This study follows a nanobody designed against an RNA-binding S4 domain-containing protein from Enterobacterales; S4 domains are small modules best known for binding RNA. The sequence used may be only one domain of the protein.

Target sequence: MKEKPTETVRLDKWLWAARFYKTRALAREMIEGGKVHYNGQRSKPGKIVELDAMLTLRQGNDERTVRIIGITEQRRPASEAVNLYEETAESIEKREKNGPGAQNERPDHAAP

Starting nanobody sequence: EVQLVESGGGLVQAGGSLRLSCVASGINFDLYAMAWYRQPPGNERDWVATIISDATFYADSVKGRFTVSRDNAKNTLYLQMNSLEPEDTATYYCWDLLRDIWGQGTLVTVSS

Here is the predicted structure of the unmutated complex.
Amino acid sequence: MKEKPTETVRLDKWLWAARFYKTRALAREMIEGGKVHYNGQRSKPGKIVELDAMLTLRQGNDERTVRIIGITEQRRPASEAVNLYEETAESIEKREKNGPGAQNERPDHAAP
Amino acid sequence: EVQLVESGGGLVQAGGSLRLSCVASGINFDLYAMAWYRQPPGNERDWVATIISDATFYADSVKGRFTVSRDNAKNTLYLQMNSLEPEDTATYYCWDLLRDIWGQGTLVTVSS
């Protein structure tokens, strides 16, 4: 029985496919600029991604840590792209601690 | 004002073992996503090992010989190095992936 070849996907293409970056060129730039680490390793855009690898990546002022749980070279709609990775609980907690002020428009009144 | 300080480096004979420590200091420090890198004399800094949450990753050249671990109660990251080879000679650095903070390094010299 002959199996089909396993899909191999470059890191720059995977980041684009999973919608972390708008273009593959931006993904490459971010990898080369040290804003993306693969298993804590500085990497190259051509690194072939593996299931269960951990990515640490920077999006503006936010940092995310995600585990790769799906591999495709096709850019998925946002609702499907979230199925390609799992953000760690620590990463989510950190962002929620820093960002939940959108519902609270009143600044805290502080009197020293 | 978070600082990382490595220790445990020194001179060791080939085949020997060494345990490196990286102590984090600063208020509310955690060691969630940490890595070890090394810089051989005259060369670029190379990835050695990463620990993110409960996941560990190793460079092929050290797999099976080195073990990364941490003790969050002591704010300490460890690298247990066994079966050392002269090619392991380098300055070893710990790195906090999310804060982008490096230690000053500890020198390991493996003599033949």

Residues are numbered sequentially along each chain. The modelled site on the target combines strand residues (His37, Met54, Thr56, Leu57, Arg58, Glu63, Arg64, Thr65), loop residues (Asn39, Gly40, Gln41, Arg42, Thr88) and two helix residues, Glu90 and Lys94. It therefore offers nonpolar patches, backbone to hydrogen-bond with, and charges of both signs.

The structures are computed, and so is every verdict on whether a mutation helps, harms or leaves binding unchanged; nothing here was measured, and real binding is unknown. Each trial mutates the parent, the best design so far, and only a predicted improvement replaces it.

## Trial 1: positions 52 and 53

Could isoleucine 52 to proline with serine 53 to asparagine, both in CDR2, cost the binder some of its predicted grip on the target?

Yes, the predicted grip loosens greatly. In the parent, Ile52 packs against the target's Met54, while Ser53 only grazes Glu90. With both mutations, the model no longer places the binder reliably. Proline's rigid ring may disturb the loop, but the pair cannot be separated.

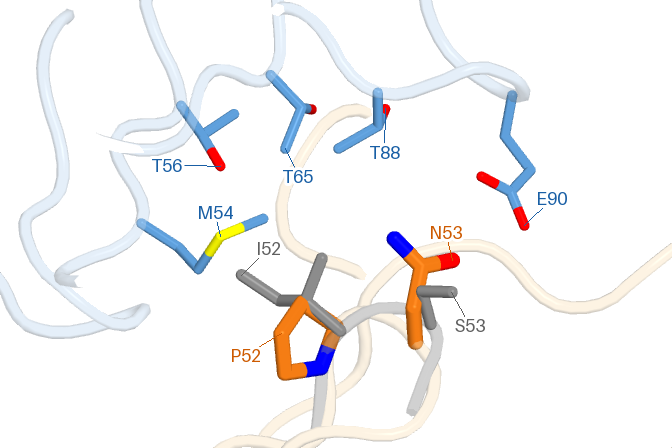
Isoleucine 52 to proline and serine 53 to asparagine, laid onto the earlier design's pose, near the target's Met54 and Glu90; old side chains are gray, new ones orange and target residues blue. Dashes in these pictures mark polar contacts in a single prediction; the text counts only contacts that most of the models share.

## Trial 2: position 32

Assume tyrosine 32 to valine, in CDR1, were introduced. Is binding to the target predicted to drop?

Yes, it is predicted to drop. Tyr32 hydrogen-bonds to the target's Thr88 and packs on Thr88 and Glu90. Val32 keeps only the packing on Glu90. Valine is smaller and has no polar group in its side chain, which probably explains the loss.

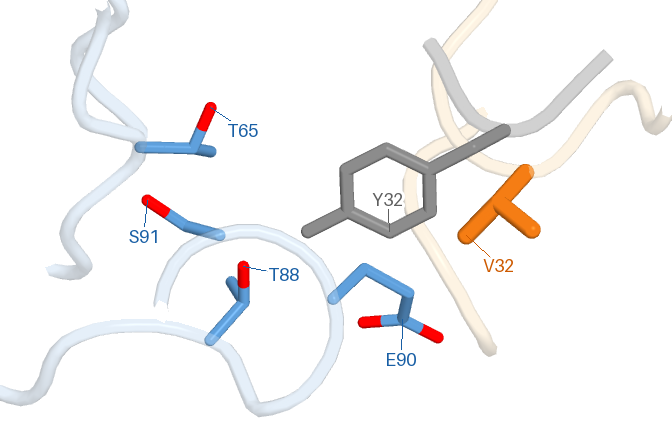
Tyrosine 32 to valine, with the target's Thr88 and Glu90.

## Trial 3: positions 32 and 50

Evaluate how tyrosine 32 to tryptophan (CDR1) plus threonine 50 to serine (CDR2) affects this binder compared with the parent.

It probably outperforms the parent, so both mutations carry forward. Trp32 gives up the hydrogen bond to Thr88 but packs across the target's Thr65, Glu90 and Ser91. Ser50 keeps its side-chain hydrogen bond to the backbone of Asn39, though it loses Thr50's packing on Asn39 and Gly40. Tryptophan's broad aromatic surface may help, but the trial does not isolate it.

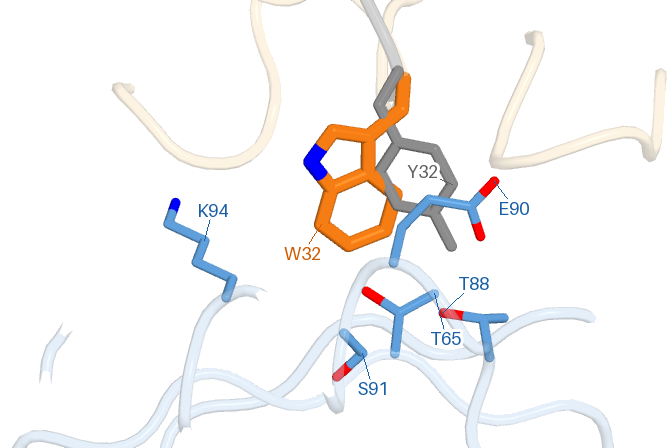
Tyrosine 32 to tryptophan, with the target's Thr65, Glu90 and Ser91.

## Trial 4: position 32

Could tryptophan 32 to arginine cost the binder some of its predicted grip?

Yes, the predicted grip loosens. Arg32 forms a salt bridge with the target's Glu90 and still packs on it, but contact with Thr65 and Ser91 disappears. The opposite charges suit each other; even so, they seem not to repay the lost aromatic surface.

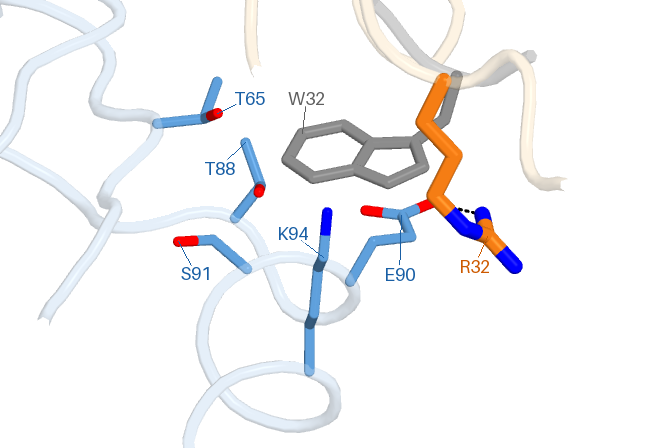
Tryptophan 32 to arginine, with the target's Thr65, Glu90 and Ser91.

## Trial 5: positions 52, 55 and 95

Assume isoleucine 52 to leucine and alanine 55 to isoleucine, in CDR2, were introduced with tryptophan 95 to tyrosine, in CDR3. Is binding predicted to drop?

Yes, it is predicted to drop a long way. Leu52 trades the parent's contacts with Asn39 and Met54 for Gly40. Ile55 stays on Met54, as Ala55 was. Tyr95 leaves His37 and instead hydrogen-bonds to and packs on Arg42. Several contacts are thus exchanged rather than simply lost, and the contacts do not show which mutation does the damage.

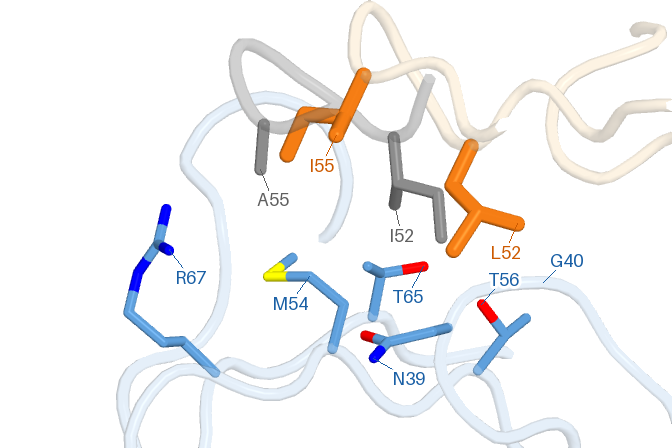
Isoleucine 52 to leucine and alanine 55 to isoleucine, with the target's Asn39, Gly40 and Met54.

## Trial 6: position 52

Evaluate how isoleucine 52 to serine affects this binder compared with the parent.

It probably underperforms the parent by a wide margin. Ile52 packs on the target's Asn39 and Met54; Ser52 instead hydrogen-bonds to Thr56 and Thr65 and packs on Thr56, as the whole binder shifts. Serine is small and polar, so it probably cannot replace the nonpolar contact with Met54, despite its new hydrogen bonds.

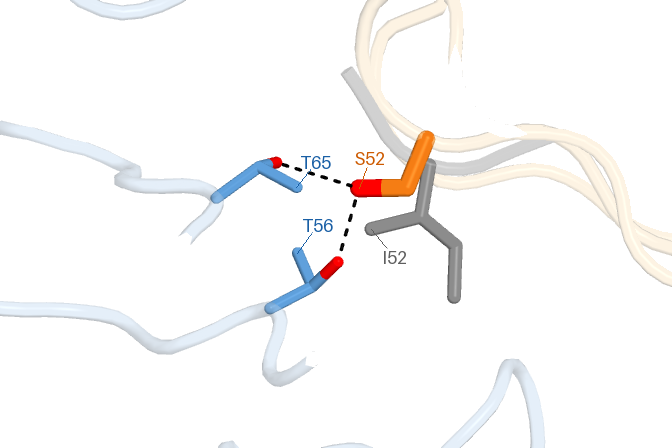
Isoleucine 52 to serine, with the old binder laid onto the new pose, beside the target's Thr56 and Thr65.

## Trial 7: positions 35, 53 and 98

Could alanine 35 to histidine (CDR1), serine 53 to glutamine (CDR2) and leucine 98 to asparagine (CDR3) together cost the binder some of its predicted grip?

Yes, the predicted grip loosens severely, and no dependable placement emerges. In the parent, Ala35 lies at the edge of contact with Gly40, Ser53 packs on Thr88 and hydrogen-bonds to Glu90, and Leu98 packs on Thr56 and Glu63. Asparagine at 98 swaps a nonpolar side chain for a polar one, a plausible contributor, but blame cannot be assigned.

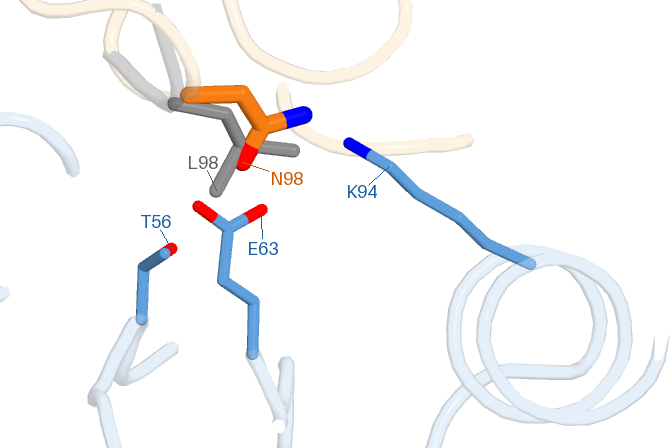
Leucine 98 to asparagine, laid onto the earlier design's pose, with the target's Thr56 and Glu63.

## Trial 8: positions 32 and 50

Assume tryptophan 32 to phenylalanine and serine 50 to phenylalanine were introduced. Is binding predicted to drop?

Yes, it is predicted to drop sharply, with the binder's position left uncertain. The parent's Trp32 packs on Thr65, Glu90 and Ser91, and Ser50 hydrogen-bonds to the backbone of Asn39. Phenylalanine at 50 is far bulkier and cannot make that side-chain hydrogen bond, which may matter; the effect of Phe32 alone remains unknown.

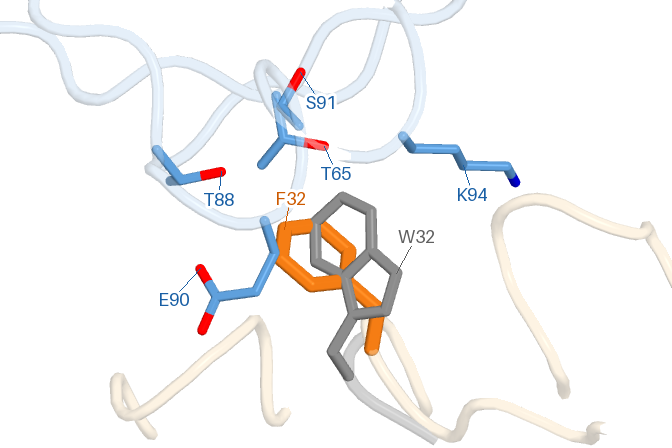
Tryptophan 32 to phenylalanine, laid onto the earlier design's pose, with the target's Thr65, Glu90 and Ser91.

## Trial 9: positions 55, 57 and 97

Evaluate how alanine 55 to proline, phenylalanine 57 to glutamate (both CDR2) and leucine 97 to phenylalanine (CDR3) affect this binder compared with the parent.

The triple mutant probably underperforms the parent by far, and its modelled pose cannot be trusted. Ala55 packs on Met54, Phe57 on Asn39 and Met54, and Leu97 on Gly40. Glutamate puts a negative charge where an aromatic ring met Met54, a likely but unproven source of trouble.

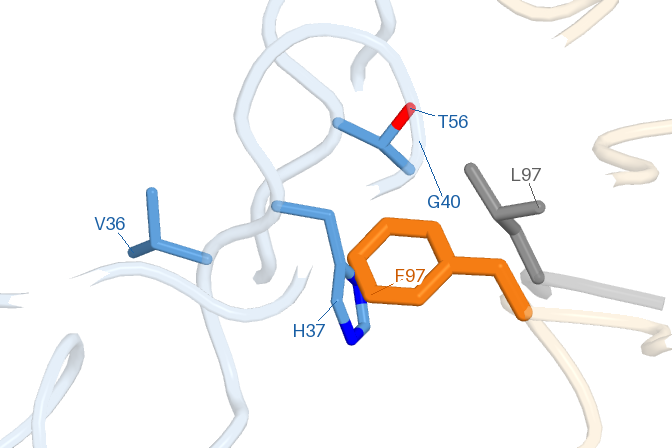
Leucine 97 to phenylalanine, laid onto the earlier design's pose, with the target's His37 and Gly40.

## Trial 10: positions 55 and 97

Could alanine 55 to threonine and leucine 97 to aspartate cost the binder some of its predicted grip?

Yes, the predicted grip loosens heavily. Asp97 gains a salt bridge with the target's Arg42, plus a hydrogen bond to His37, but the binder adopts a different pose. Thr55 now makes only slight contact with Thr65, where Ala55 packed on Met54. The attraction between opposite charges is real chemistry, yet here it probably comes at the expense of the original fit.

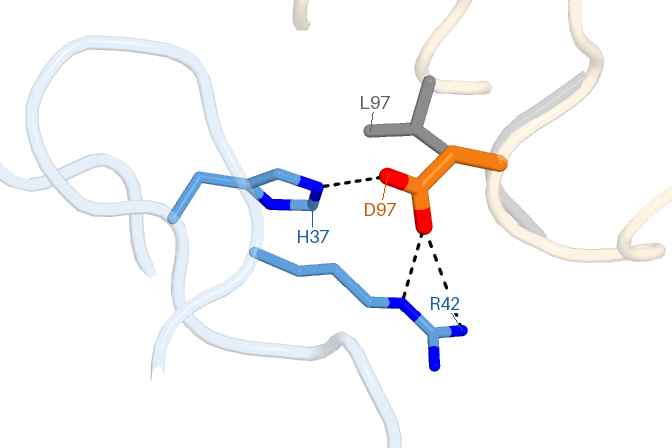
Leucine 97 to aspartate, with the old binder laid onto the new pose, beside the target's His37 and Arg42.

## Trial 11: positions 50, 97 and 98

Assume serine 50 to tyrosine, leucine 97 to glutamine and leucine 98 to arginine were introduced. Is binding predicted to drop?

Yes, a large drop is predicted, and the model finds no convincing arrangement. The parent has Ser50 bonded to Asn39's backbone, Leu97 on Gly40 and Leu98 on Thr56 and Glu63. The changes add bulk at 50 and polarity at 97 and 98; any of these could contribute.

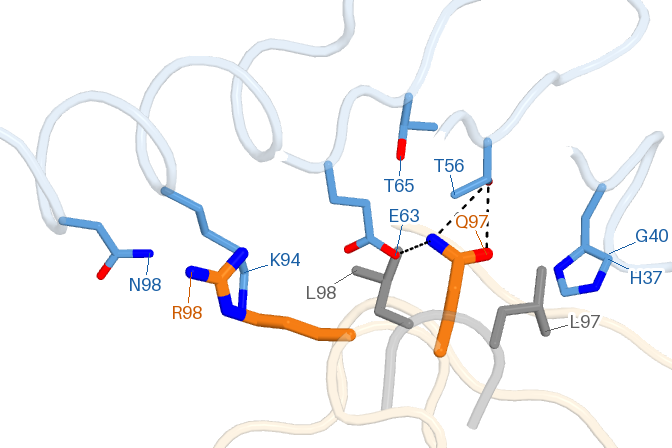
Leucine 98 to arginine and leucine 97 to glutamine, with the target's His37, Gly40, Thr56 and Glu63.

## Trial 12: positions 50, 57 and 97

Evaluate how serine 50 to methionine, phenylalanine 57 to glutamine and leucine 97 to isoleucine affect this binder compared with the parent.

The combination probably underperforms the parent by a large margin, again without a reliable pose. Methionine cannot reproduce Ser50's side-chain hydrogen bond to Asn39's backbone, and glutamine replaces the aromatic Phe57 that packs on Asn39 and Met54. Leucine to isoleucine is the mildest swap, but its own effect is hidden.

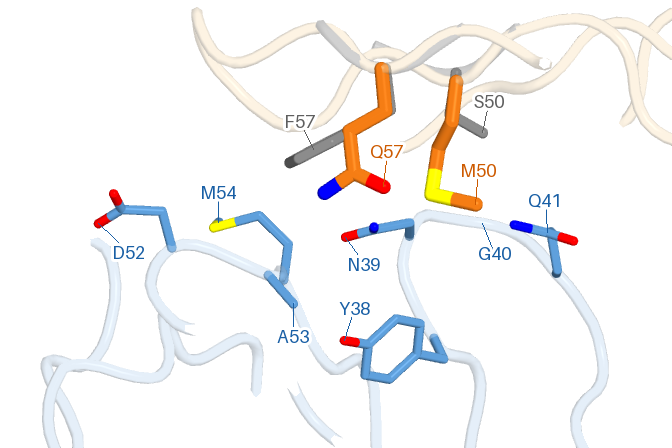
Phenylalanine 57 to glutamine and serine 50 to methionine, laid onto the earlier design's pose, with the target's Asn39, Gly40 and Met54.

## Trial 13: positions 32, 52 and 53

Could tryptophan 32 to asparagine, isoleucine 52 to threonine and serine 53 to tyrosine cost the binder some of its predicted grip?

Yes, the predicted grip loosens drastically, and the placement becomes unreliable. The parent relies on Trp32 against Thr65, Glu90 and Ser91, Ile52 against Asn39 and Met54, and Ser53 against Thr88 and Glu90. Two nonpolar-to-polar swaps probably weaken the packing, though their shares are unknown.

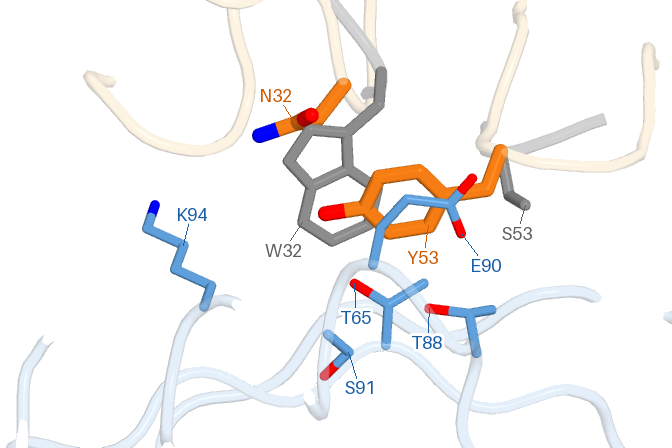
Serine 53 to tyrosine and tryptophan 32 to asparagine, laid onto the earlier design's pose, with the target's Thr65, Thr88 and Glu90.

## Trial 14: position 33

Assume alanine 33 to asparagine, in CDR1, were introduced. Is binding predicted to drop?

No, it is predicted to rise, and Asn33 joins the parent. Ala33 has no steady contact with the target; Asn33 hydrogen-bonds to Thr65, a polar match that alanine's side chain cannot make. Elsewhere, Asp30 gains a salt bridge with Lys94 and Leu97 reaches His37, while Trp32 keeps Glu90 but loses Thr65 and Ser91.

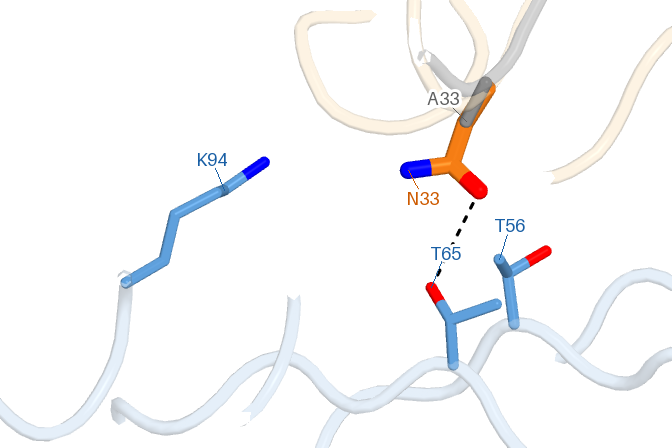
Alanine 33 to asparagine, with the target's Thr56, Thr65 and Lys94.

## Trial 15: positions 30 and 97

Evaluate how aspartate 30 to glutamate (CDR1) and leucine 97 to tryptophan (CDR3) affect this binder compared with the parent.

The pair probably underperforms the parent by a wide margin. Glu30 has the same charge as Asp30 but a longer side chain, and the salt bridge with Lys94 vanishes. Trp97 stays on His37 but exchanges Gly40 for Thr56. The lost charge pairing may hurt, though Trp97 could be equally responsible.

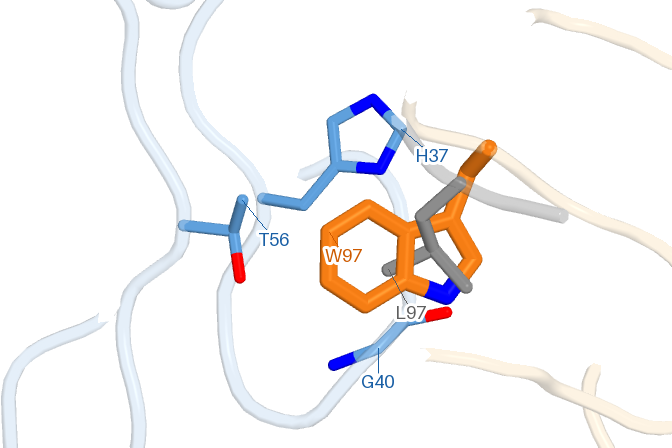
Leucine 97 to tryptophan, with the target's His37, Gly40 and Thr56.

## Trial 16: position 57

Could phenylalanine 57 to valine cost the binder some of its predicted grip?

Yes, the predicted grip loosens. Phe57 packs on Asn39 and Met54; Val57 retains only Asn39. Tyr37 gains a side-chain hydrogen bond to the backbone of Gly40, but this does not appear to compensate. Valine's smaller size probably accounts for the lost contact.

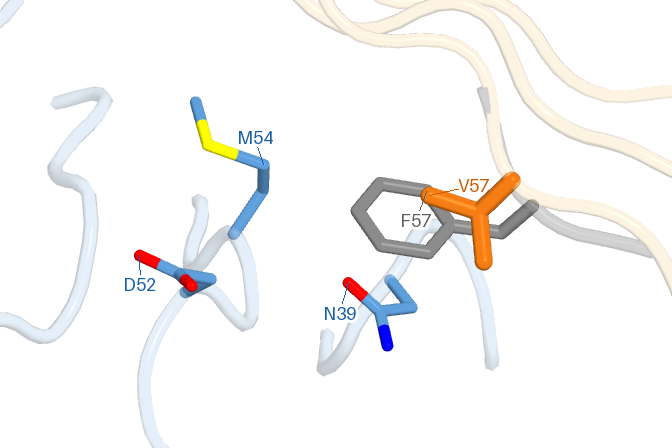
Phenylalanine 57 to valine, with the target's Asn39 and Met54.

## Trial 17: positions 50 and 57

Assume serine 50 to asparagine and phenylalanine 57 to methionine were introduced. Is binding predicted to drop?

Yes, it is predicted to drop far, with no trustworthy pose. Ser50's hydrogen bond to Asn39's backbone and Phe57's packing on Asn39 and Met54 can no longer be counted on. Asparagine is polar but larger than serine, so size may matter at 50; the trial cannot settle it.

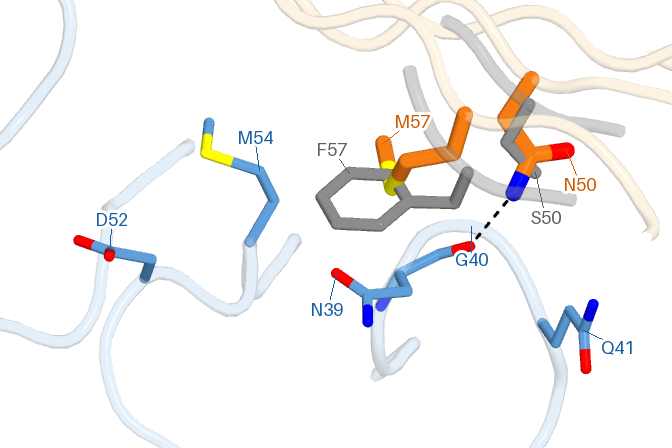
Serine 50 to asparagine and phenylalanine 57 to methionine, with the target's Asn39, Gly40 and Met54.

## Trial 18: positions 57, 97 and 98

Evaluate how phenylalanine 57 to valine, leucine 97 to isoleucine and leucine 98 to phenylalanine affect this binder compared with the parent.

The triple mutant probably outperforms the parent, and all three mutations are kept. Val57 again holds only Asn39, and Ile97 keeps His37 but leaves Gly40. Leu98 packed on Glu63 alone; Phe98 packs on Thr56, Leu57, Glu63 and Arg64, and its backbone hydrogen-bonds to Arg58. Because valine 57 alone was predicted to hurt, the gain probably depends on the CDR3 changes, with phenylalanine's larger surface a likely but unisolated contributor.

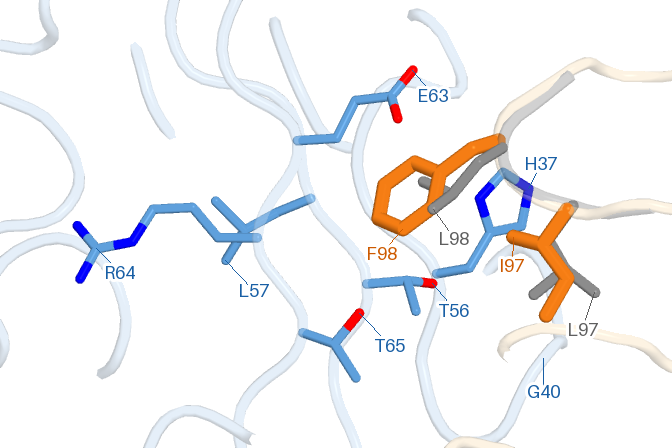
Leucine 98 to phenylalanine and leucine 97 to isoleucine, with the target's His37, Thr56, Leu57, Glu63 and Arg64.

## What this target wants from a binder

The last parent is the overall best, predicted to bind far better than the starting design, with a confidently modelled interface.

Final nanobody sequence: EVQLVESGGGLVQAGGSLRLSCVASGINFDLWNMAWYRQPPGNERDWVASIISDATVYADSVKGRFTVSRDNAKNTLYLQMNSLEPEDTATYYCWDIFRDIWGQGTLVTVSS

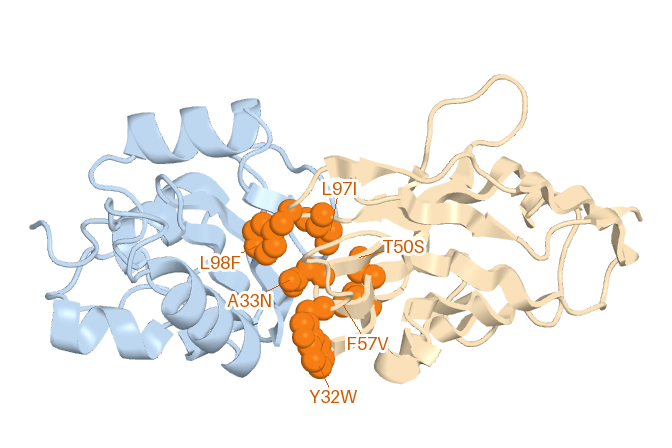
The whole final complex, with the target pale blue, the binder pale orange and the side chains that differ from the start shown as orange spheres.

The predictions favor a broad aromatic residue at 32, resting on Glu90: valine and arginine each fared worse alone. They favor asparagine at 33, bonded to Thr65, and aspartate at 30, paired with Lys94, although glutamate there was tested only alongside another mutation.

In CDR2, a nonpolar isoleucine at 52 suits Asn39 and Met54; serine alone was strongly disfavored. Small serine at 50 can bond to Asn39's backbone, and every larger replacement failed in company, so bulk there is a suspect rather than a proven fault. Serine 53 and alanine 55 are also best left alone on present evidence, which comes only from combinations. Position 57 depends on context: valine looked worse alone but belongs to the best design.

In CDR3, tryptophan 95 and isoleucine 97 meet His37, while phenylalanine 98 covers Thr56, Leu57, Glu63 and Arg64. Polar replacements at 97 and 98 appeared only in failed combinations, so avoid them cautiously. Framework residues Tyr37 and Trp47 add contacts at Gly40 and Gln41.

The broader lesson is that a new salt bridge or hydrogen bond is predicted to help when it adds to the existing packing, as asparagine 33 does, and not when it replaces that packing.